# Fitting a nanobody to a DUF4313 protein

How does a binder grip a surface where acidic side chains, asparagines and exposed backbone lie beside a small hydrophobic patch? Each polar group it buries gives up water and needs a new partner, while the nonpolar groups need a close fit. This is the problem posed by our site on the DUF4313 domain-containing protein of *Anaerobutyricum hallii*.

Target sequence: MNNKFTYTFLGNQYVLEIYKTSYINNGNLAISAVISETQESFDILTVNVDDLPYGMACLDTNNLPGIYEALMEAGLIYETGFTMKSGFNTYPVALFNVDELPELEVQN

Starting nanobody: QVQLVESGGGLVQVGGSLRLSCVVSGSVSSSYDTGWYRQAPGKRREMVADIQSNGDEIYAGSVKGRFTISRDNAKKTSYLQMNNVKPEDTGVYYCRLRLGGSYWGQGTQVTVSS

Structure prediction before any mutation:
């Protein structure tokens, strides 16, 4: 099970692990990342814009430059060819293999 | 330039309620996402809740149904309403703002006593 990828943000390189959850408002897929080494939360990688099919999510390329390319390079997403607009931003829609992803906040 | 100041932390009894506030100062539009994170001693800093600029919300599973995030854009303030608190909710709560990068507050301590 691979949920790790390398991402460079503001000049710093991170190895991140992704976890799935959902937006309360419409049940859309949300993807959270933690720093693999420390297990600290890094960020929410997705943006909730409008209803999407199971496994699809908009990626927050506005706040996270290069995140789409980093996830693609790691083989964690498949392209869909779709984008969604919200305000003045356009977000790529990616397909995640959700059944292979761990849930956020695994119970101890 | 952008600064975040948390307030409202303190001592609260199990089952009680507490409201945290995060005031954003500096030159910033209302097109930011904001969230609350917490860190207990010896544990990782974890996401508690996030609210997008459009009002859409995410919660950690451990707080769903008990905590509510909200925002008042006119006051540049976000809130975390904590209800039915448990000992596991003890920790330092940090406000985070996302706007082309991440900005963090210095944290406010919440201690849940039995």
């Amino acid at each position: 099970m691979n949920n790790k990828f390398t991402y460079t943000f503001l000049g710093n390189q991170y190895v991140l692990e992704i976890y799935k959850t959902s937006y309360i408002n419409n049940g859309n897929l949300a993807i959270s990342a933690v720093i693999s080494e420390t297990q600290e939360s890094f960020d929410i990688l997705t943006v909730n814009v409008d209803d999407l099919p199971y496994g699809m999510a908009c990626l927050d390329t506005n706040n996270l430059p290069g995140i789409y390319e980093a996830l693609m390079e790691a083989g964690l997403i498949y392209e869909t060819g779709f984008t969604m607009k919200s305000g003045f931003n356009t977000y790529p829609v990616a397909l995640f293999n959700v059944d292979e992803l761990p849930e956020l906040e695994v119970q101890n | 330039q952008v600064q975040l100041v948390e307030s409202g932390g303190g001592l609260v009894q199990v089952g009680g309620s507490l409201r945290l506030s995060c005031v954003v100062s500096g030159s910033v539009s209302s097109s930011y996402d904001t969230g609350w994170y917490r860190q207990a001693p010896g544990k990782r800093r974890e996401m508690v809740a996030d609210i997008q600029s459009n009002g859409d919300e995410i919660y950690a599973g451990s707080v769903k149904g008990r905590f509510t995030i909200s925002r008042d854009n006119a006051k540049k303030t976000s809130y975390l309403q904590m209800n039915n608190v448990k000992p596991e909710d003890t920790g330092v709560y940090y406000c985070r703002l996302r706007l082309g990068g991440s900005y963090w507050g210095q944290g406010t301590q919440v201690t849940v006593s039995s």

No experiment stands behind these structures or binding outcomes; all are predictions. Residues are numbered sequentially along each chain, not by an antibody scheme.

The nanobody meets the target mainly through its framework and the binding loops CDR2 and CDR3. Every mutation is made in the binder, and each trial is compared with the parent, the best design so far. Only improvements are carried forward.

## 1. Q52Y and R96N

Q52Y with R96N is predicted to be a large regression from the parent. In CDR2, Q52 lies against target V47 and N48 and hydrogen-bonds to the latter's backbone. In CDR3, R96 forms a salt bridge with target D43 and bonds to the backbone of target F42. The variant cannot be placed reliably, and the effects of the mutations cannot be separated.

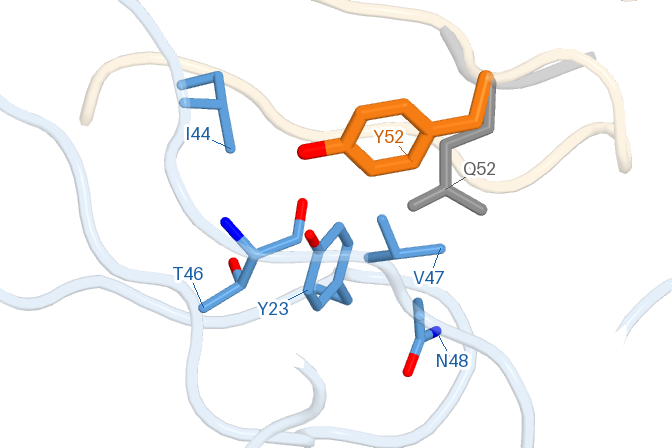
Q52Y laid onto the parent's pose, with the old side chain gray, the new one orange, and target residues including V47 and N48 blue. Dashes in these pictures mark polar contacts in a single prediction; only those that persist from model to model count as bonds in the text.

## 2. R96T

Swapped into the parent, R96T severely impairs predicted binding. Threonine is short and neutral, so it probably reaches neither the carboxylate of target D43 nor the backbone of target F42. This is an inference from the parent, since the variant has no dependable pose.

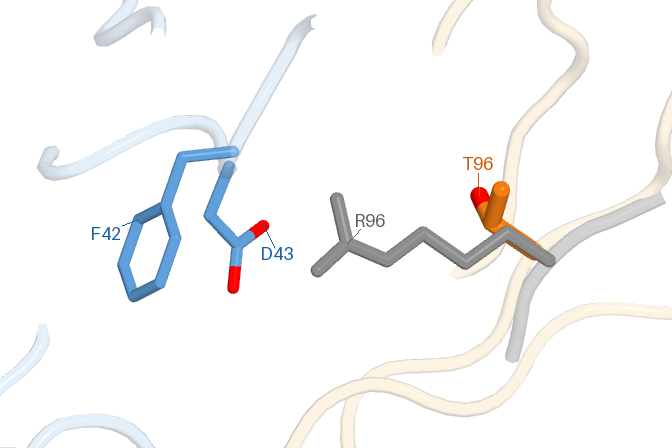
R96T beside target F42 and D43.

## 3. I58M and R98K

With I58M and R98K introduced, predicted affinity falls sharply. I58 in CDR2 rests on target Y23, A30 and I44, while R98 in CDR3 pairs with target D43 and D60 and bonds to the backbone of target I44. Methionine keeps the hydrophobicity and lysine the charge, yet the pose becomes uncertain, suggesting that shape matters at one or both positions.

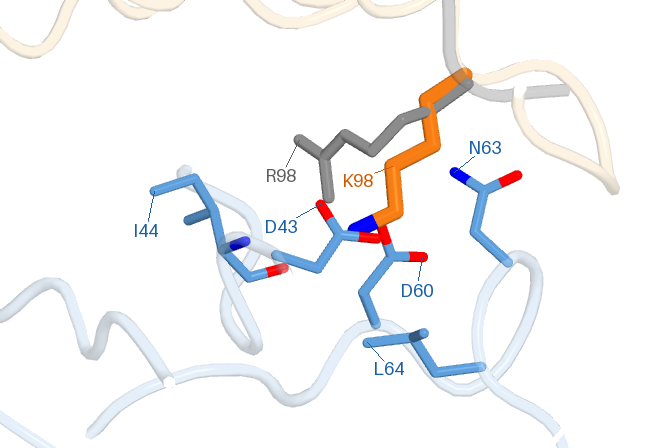
R98K on the parent's pose, near target D43, I44 and D60.

## 4. D56L

The D56L variant is predicted to engage the target far less strongly than the parent does. D56 in CDR2 touches target N25 and hydrogen-bonds to target N48. No trustworthy complex emerges, perhaps because leucine puts a bulky hydrocarbon, unable to hydrogen-bond, beside these amides.

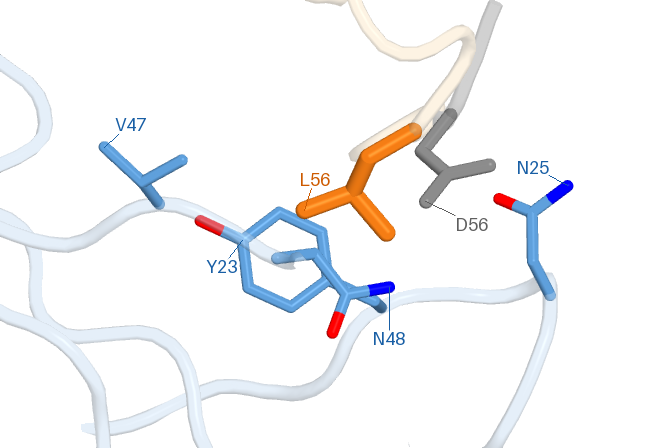
D56L on the parent's pose, near target N25 and N48.

## 5. D56T and R98K

The expected consequence of D56T with R98K is greatly weakened binding. Threonine could in principle still bond to target N48, while lysine lacks the broad guanidinium group that spans target D43 and D60. The new contacts are unresolved. Both losing pairs with R98K cast suspicion on it, but neither isolates it.

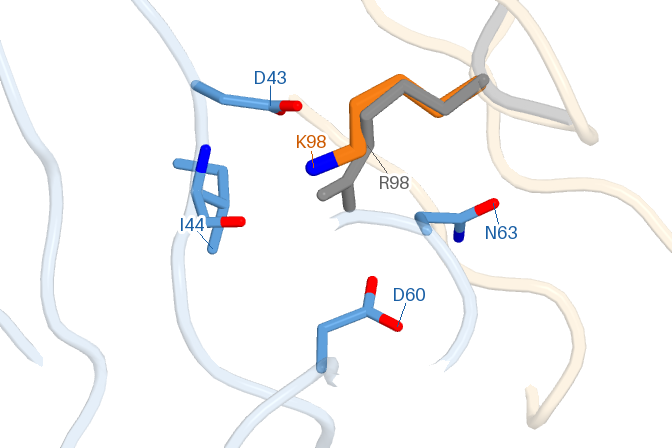
R98K overlaid on the parent's pose, with target D43, I44, D60 and N63.

## 6. Q52H

For Q52H, the computed verdict is strongly detrimental. Histidine is polar too, but its rigid ring may not reproduce the reach of glutamine's flexible amide toward the backbone of target N48. Where this variant sits is unclear.

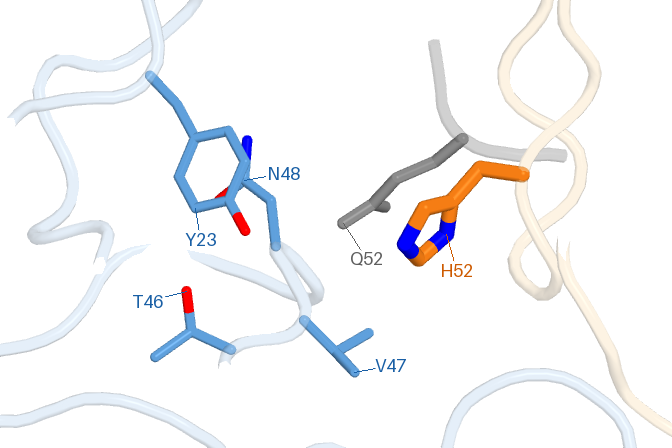
Q52H among target Y23, T46, V47 and N48.

## 7. R96N and G100A

R96N with G100A is a large predicted step back from the parent. Asparagine removes the charge facing target D43, and alanine adds a methyl group where the CDR3 backbone bonds to target N63. No reliable pose remains. Given trial 2, losing arginine could suffice, so we learn little about alanine.

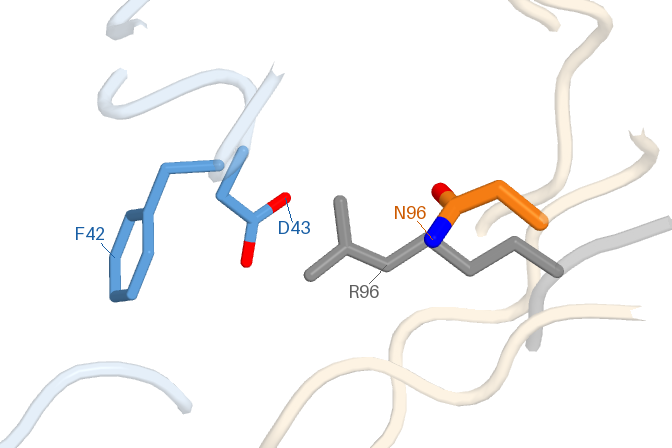
R96N beside target F42 and D43.

## 8. E57I

Placed in the parent, E57I greatly boosts predicted binding. E57 in CDR2 uses only its backbone, hydrogen-bonding to the backbone of target I24 and to target N25. Isoleucine keeps these bonds and also settles against target I24, which framework K64 no longer touches.

The gain plausibly comes from covering a nonpolar side chain with another, and a β-branched residue may also favor the extended backbone used in such pairing. E57I is carried forward.

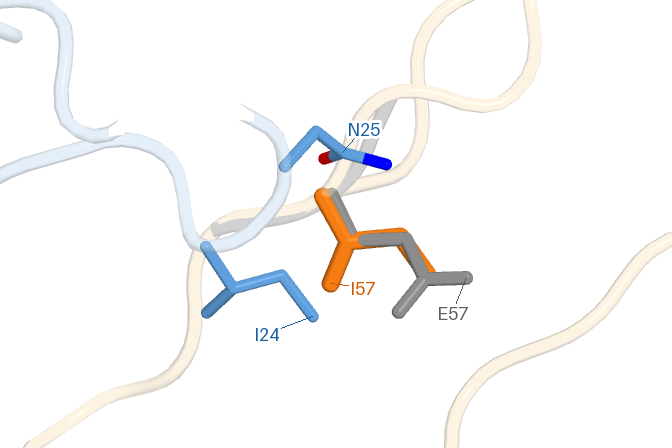
E57I beside target I24 and N25.

## 9. I58T

With I58T introduced, modelled affinity drops steeply. Threonine keeps isoleucine's branching but is smaller and brings a hydroxyl to the patch formed by target Y23, A30 and I44. The pose becomes unreliable, probably because this patch needs fuller nonpolar cover.

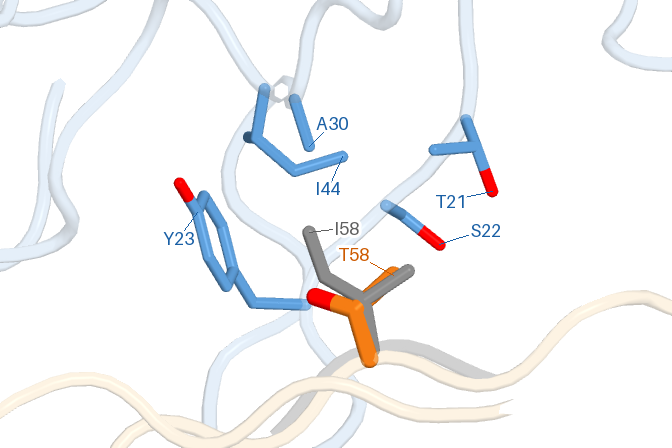
I58T on the parent's pose, near target Y23, A30 and I44.

## 10. D50G and G55V

The variant carrying D50G and G55V is expected to bind much more weakly than the parent. Within CDR2, D50G removes a side chain that leans on target I44, and G55V restricts a flexible position that only grazes target N25. Either lost packing or loop strain could explain why the binder finds no clear placement.

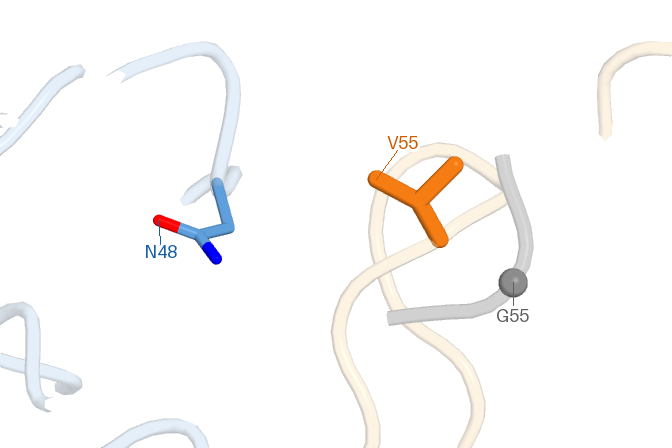
G55V on the parent's pose, with target N48.

## 11. R96W and G100H

The predicted result of R96W with G100H is much weaker binding. Tryptophan offers bulk but no charge for target D43, and histidine adds a ring near target N63. The complex is too uncertain to show what either does, although the result fits the earlier losses at position 96.

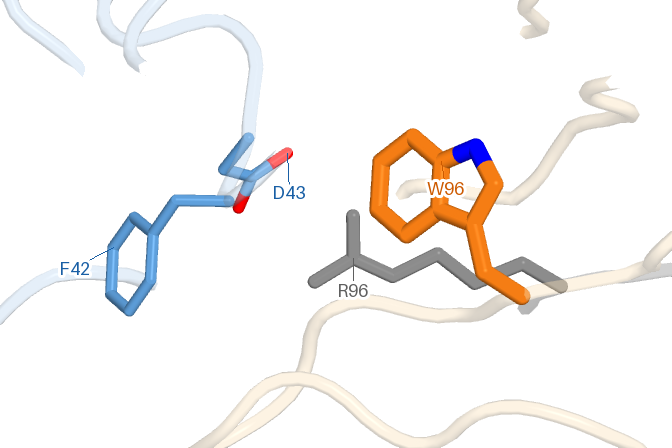
R96W beside target F42 and D43.

## 12. G100H

On its own, G100H is computed to be highly detrimental. G100 bonds to target N63 through its backbone, which histidine could do in principle, yet no convincing pose results. The loop may need glycine's conformational freedom, or may lack room for a ring.

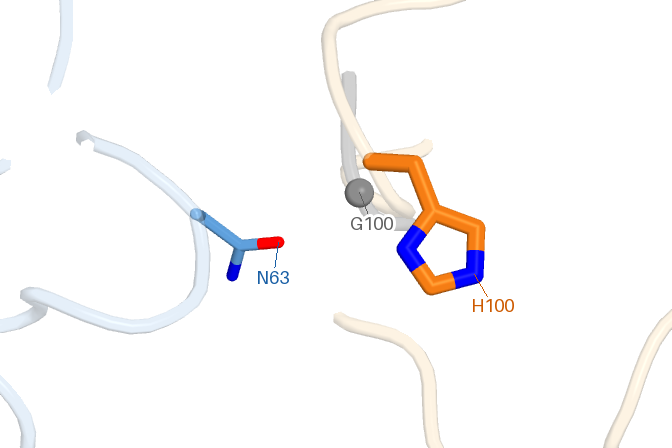
G100H on the parent's pose, with target N63.

## 13. S29P

S29P is a predicted regression from the parent. Neither serine nor proline at this CDR1 position makes steady contact with the target. Elsewhere, binder Q52 loses a hydrogen bond that the current parent makes to target Y23, and binder E88 loses contact with target N108. Proline may reshape the loop, but these contacts do not establish the cause.

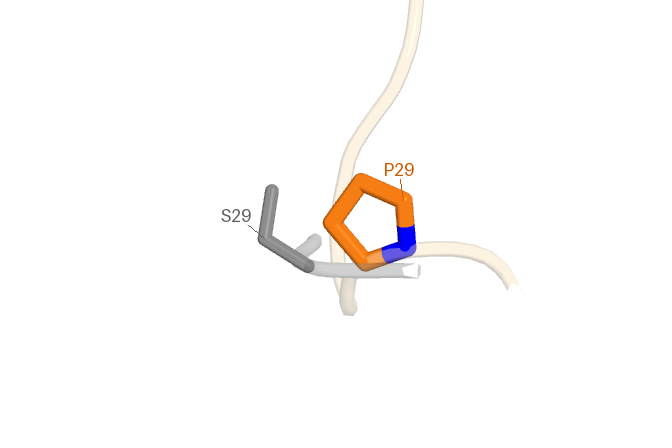
S29P, with no target residue close enough to draw.

## 14. D56L and R96K

Swapped in together, D56L and R96K badly impair modelled binding. Leucine again removes the side chain that bonds to target N48, while lysine keeps a positive charge for target D43 but changes its geometry. The binding mode is left in doubt. Because D56L was already damaging alone, this trial cannot tell us whether lysine is tolerated.

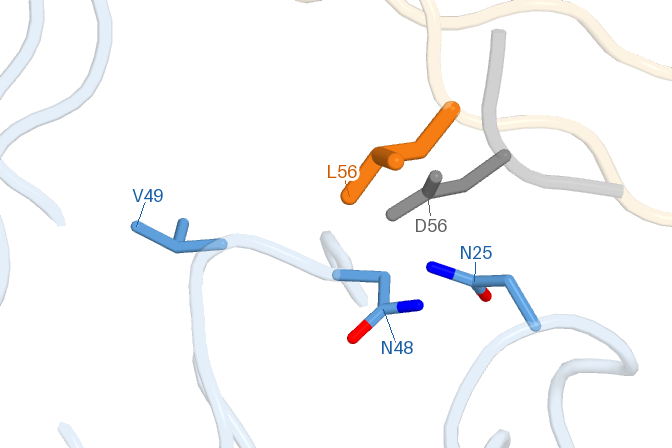
D56L near target N25, N48 and V49.

## 15. Q52K

With Q52K in place, predicted affinity falls a long way. In this parent, Q52 bonds to target Y23 as well as the backbone of target N48. An amide can both donate and accept hydrogen bonds, whereas lysine only donates and would bring a charge beside target V47. That mismatch may explain the poorly defined complex.

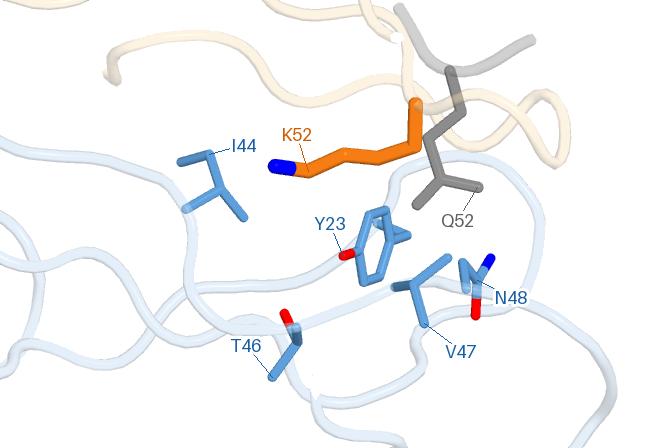
Q52K on the parent's pose, near target Y23, V47 and N48.

## 16. I58S and R96H

The I58S and R96H variant is predicted to hold the target far less tightly than the parent does. Serine offers little to cover target Y23, A30 and I44, and histidine, shorter than arginine and mostly neutral, is probably a poor partner for target D43. Without a credible pose we cannot divide the loss between them.

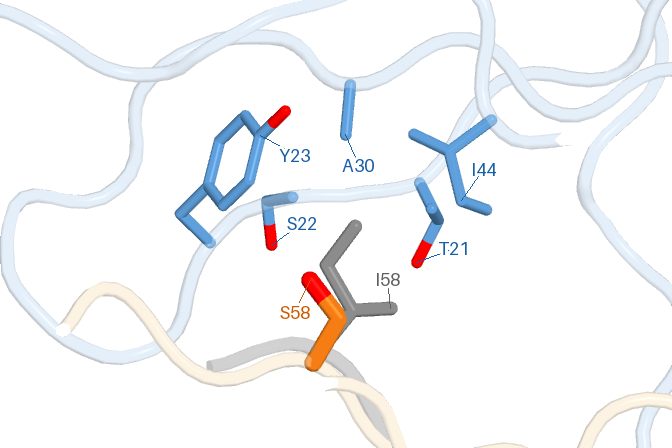
I58S on the parent's pose, near target Y23, A30 and I44.

## 17. G55Q and L99F

The computed consequence of G55Q with L99F is strengthened binding. Before and after, position 55 in CDR2 only brushes target N25, as position 99 in CDR3 does target N63. Meanwhile binder Q52 loses its bond to target Y23, and binder E88 and R98 lose their packing against target N108 and N63, respectively.

The contacts do not explain the gain, and neither mutation can take sole credit. Notice that the contacts lost in trial 13 disappear here too, so they seem dispensable. Both mutations join E57I in the parent.

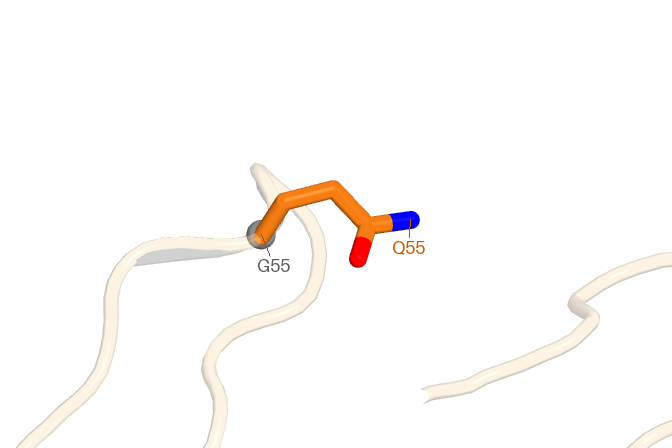
G55Q, with no target residue near enough to be shown.

## 18. D56S

For D56S, the predicted verdict is beneficial. In this parent, D56 touches and hydrogen-bonds to both target N25 and N48. Serine keeps only the contacts with target N48, while the backbone of binder Q55 gains a bond to target N25.

Compare leucine at this position. A small hydroxyl preserves hydrogen bonding, and it may also let the loop settle closer while avoiding the cost of partly burying a charge. D56S is kept.

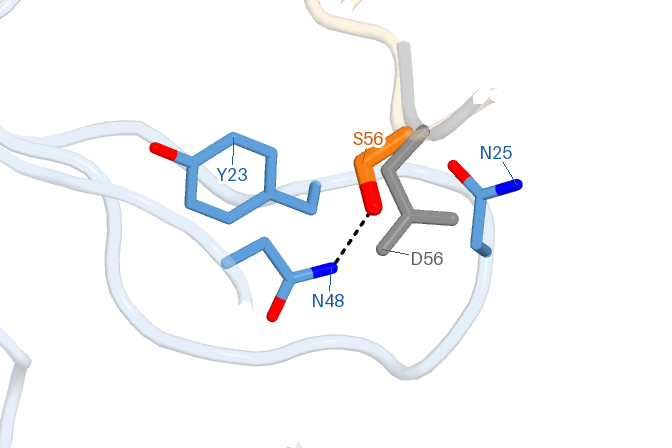
D56S among target Y23, N25 and N48.

## What this target wants from a binder

The best design carries E57I, G55Q, L99F and D56S. It is predicted to bind far better than the starting nanobody, and its interface is modelled with confidence.

Final sequence: QVQLVESGGGLVQVGGSLRLSCVVSGSVSSSYDTGWYRQAPGKRREMVADIQSNQSIIYAGSVKGRFTISRDNAKKTSYLQMNNVKPEDTGVYYCRLRFGGSYWGQGTQVTVSS

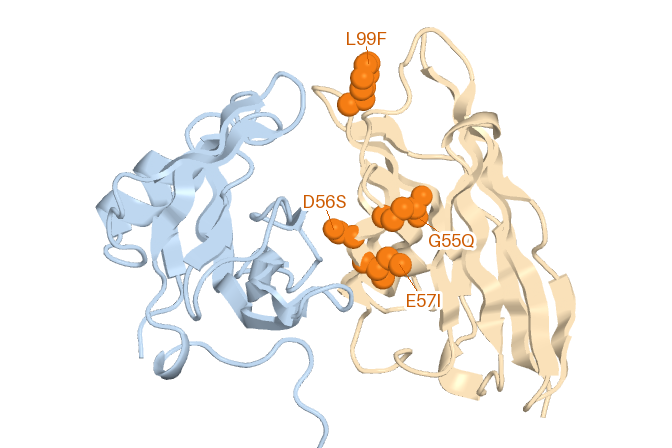
The whole final complex, with the target pale blue, the binder pale orange and the side chains that differ from the start as orange spheres.

Opposite the acidic target residues D43 and D60, the predictions favor keeping the CDR3 arginines R96 and R98, which combine salt bridges with bonds to the target's backbone. The case is firmer for R96, because R98 is only ever changed alongside another residue. Nearby, they favor retaining glycine at binder position 100.

In CDR2, they favor matching polarity position by position. Isoleucine suits 57, against target I24, and 58, against target Y23, A30 and I44. Toward target N48, the preferred partners are glutamine at 52 and a small hydrogen-bonding serine at 56. Binder Q55 and F99 are supported only as a pair. Framework residues Y37, R44, R45 and M47 complete the interface along target T38 to S41, though no trial tests them.

The predictions argue against removing the charge at binder position 96, placing a bulky hydrophobe at 56 or a small polar residue at 58, and adding a ring at 100. They also caution against treating polar residues as interchangeable at 52, where the reach and bonding pattern of the amide appear to matter.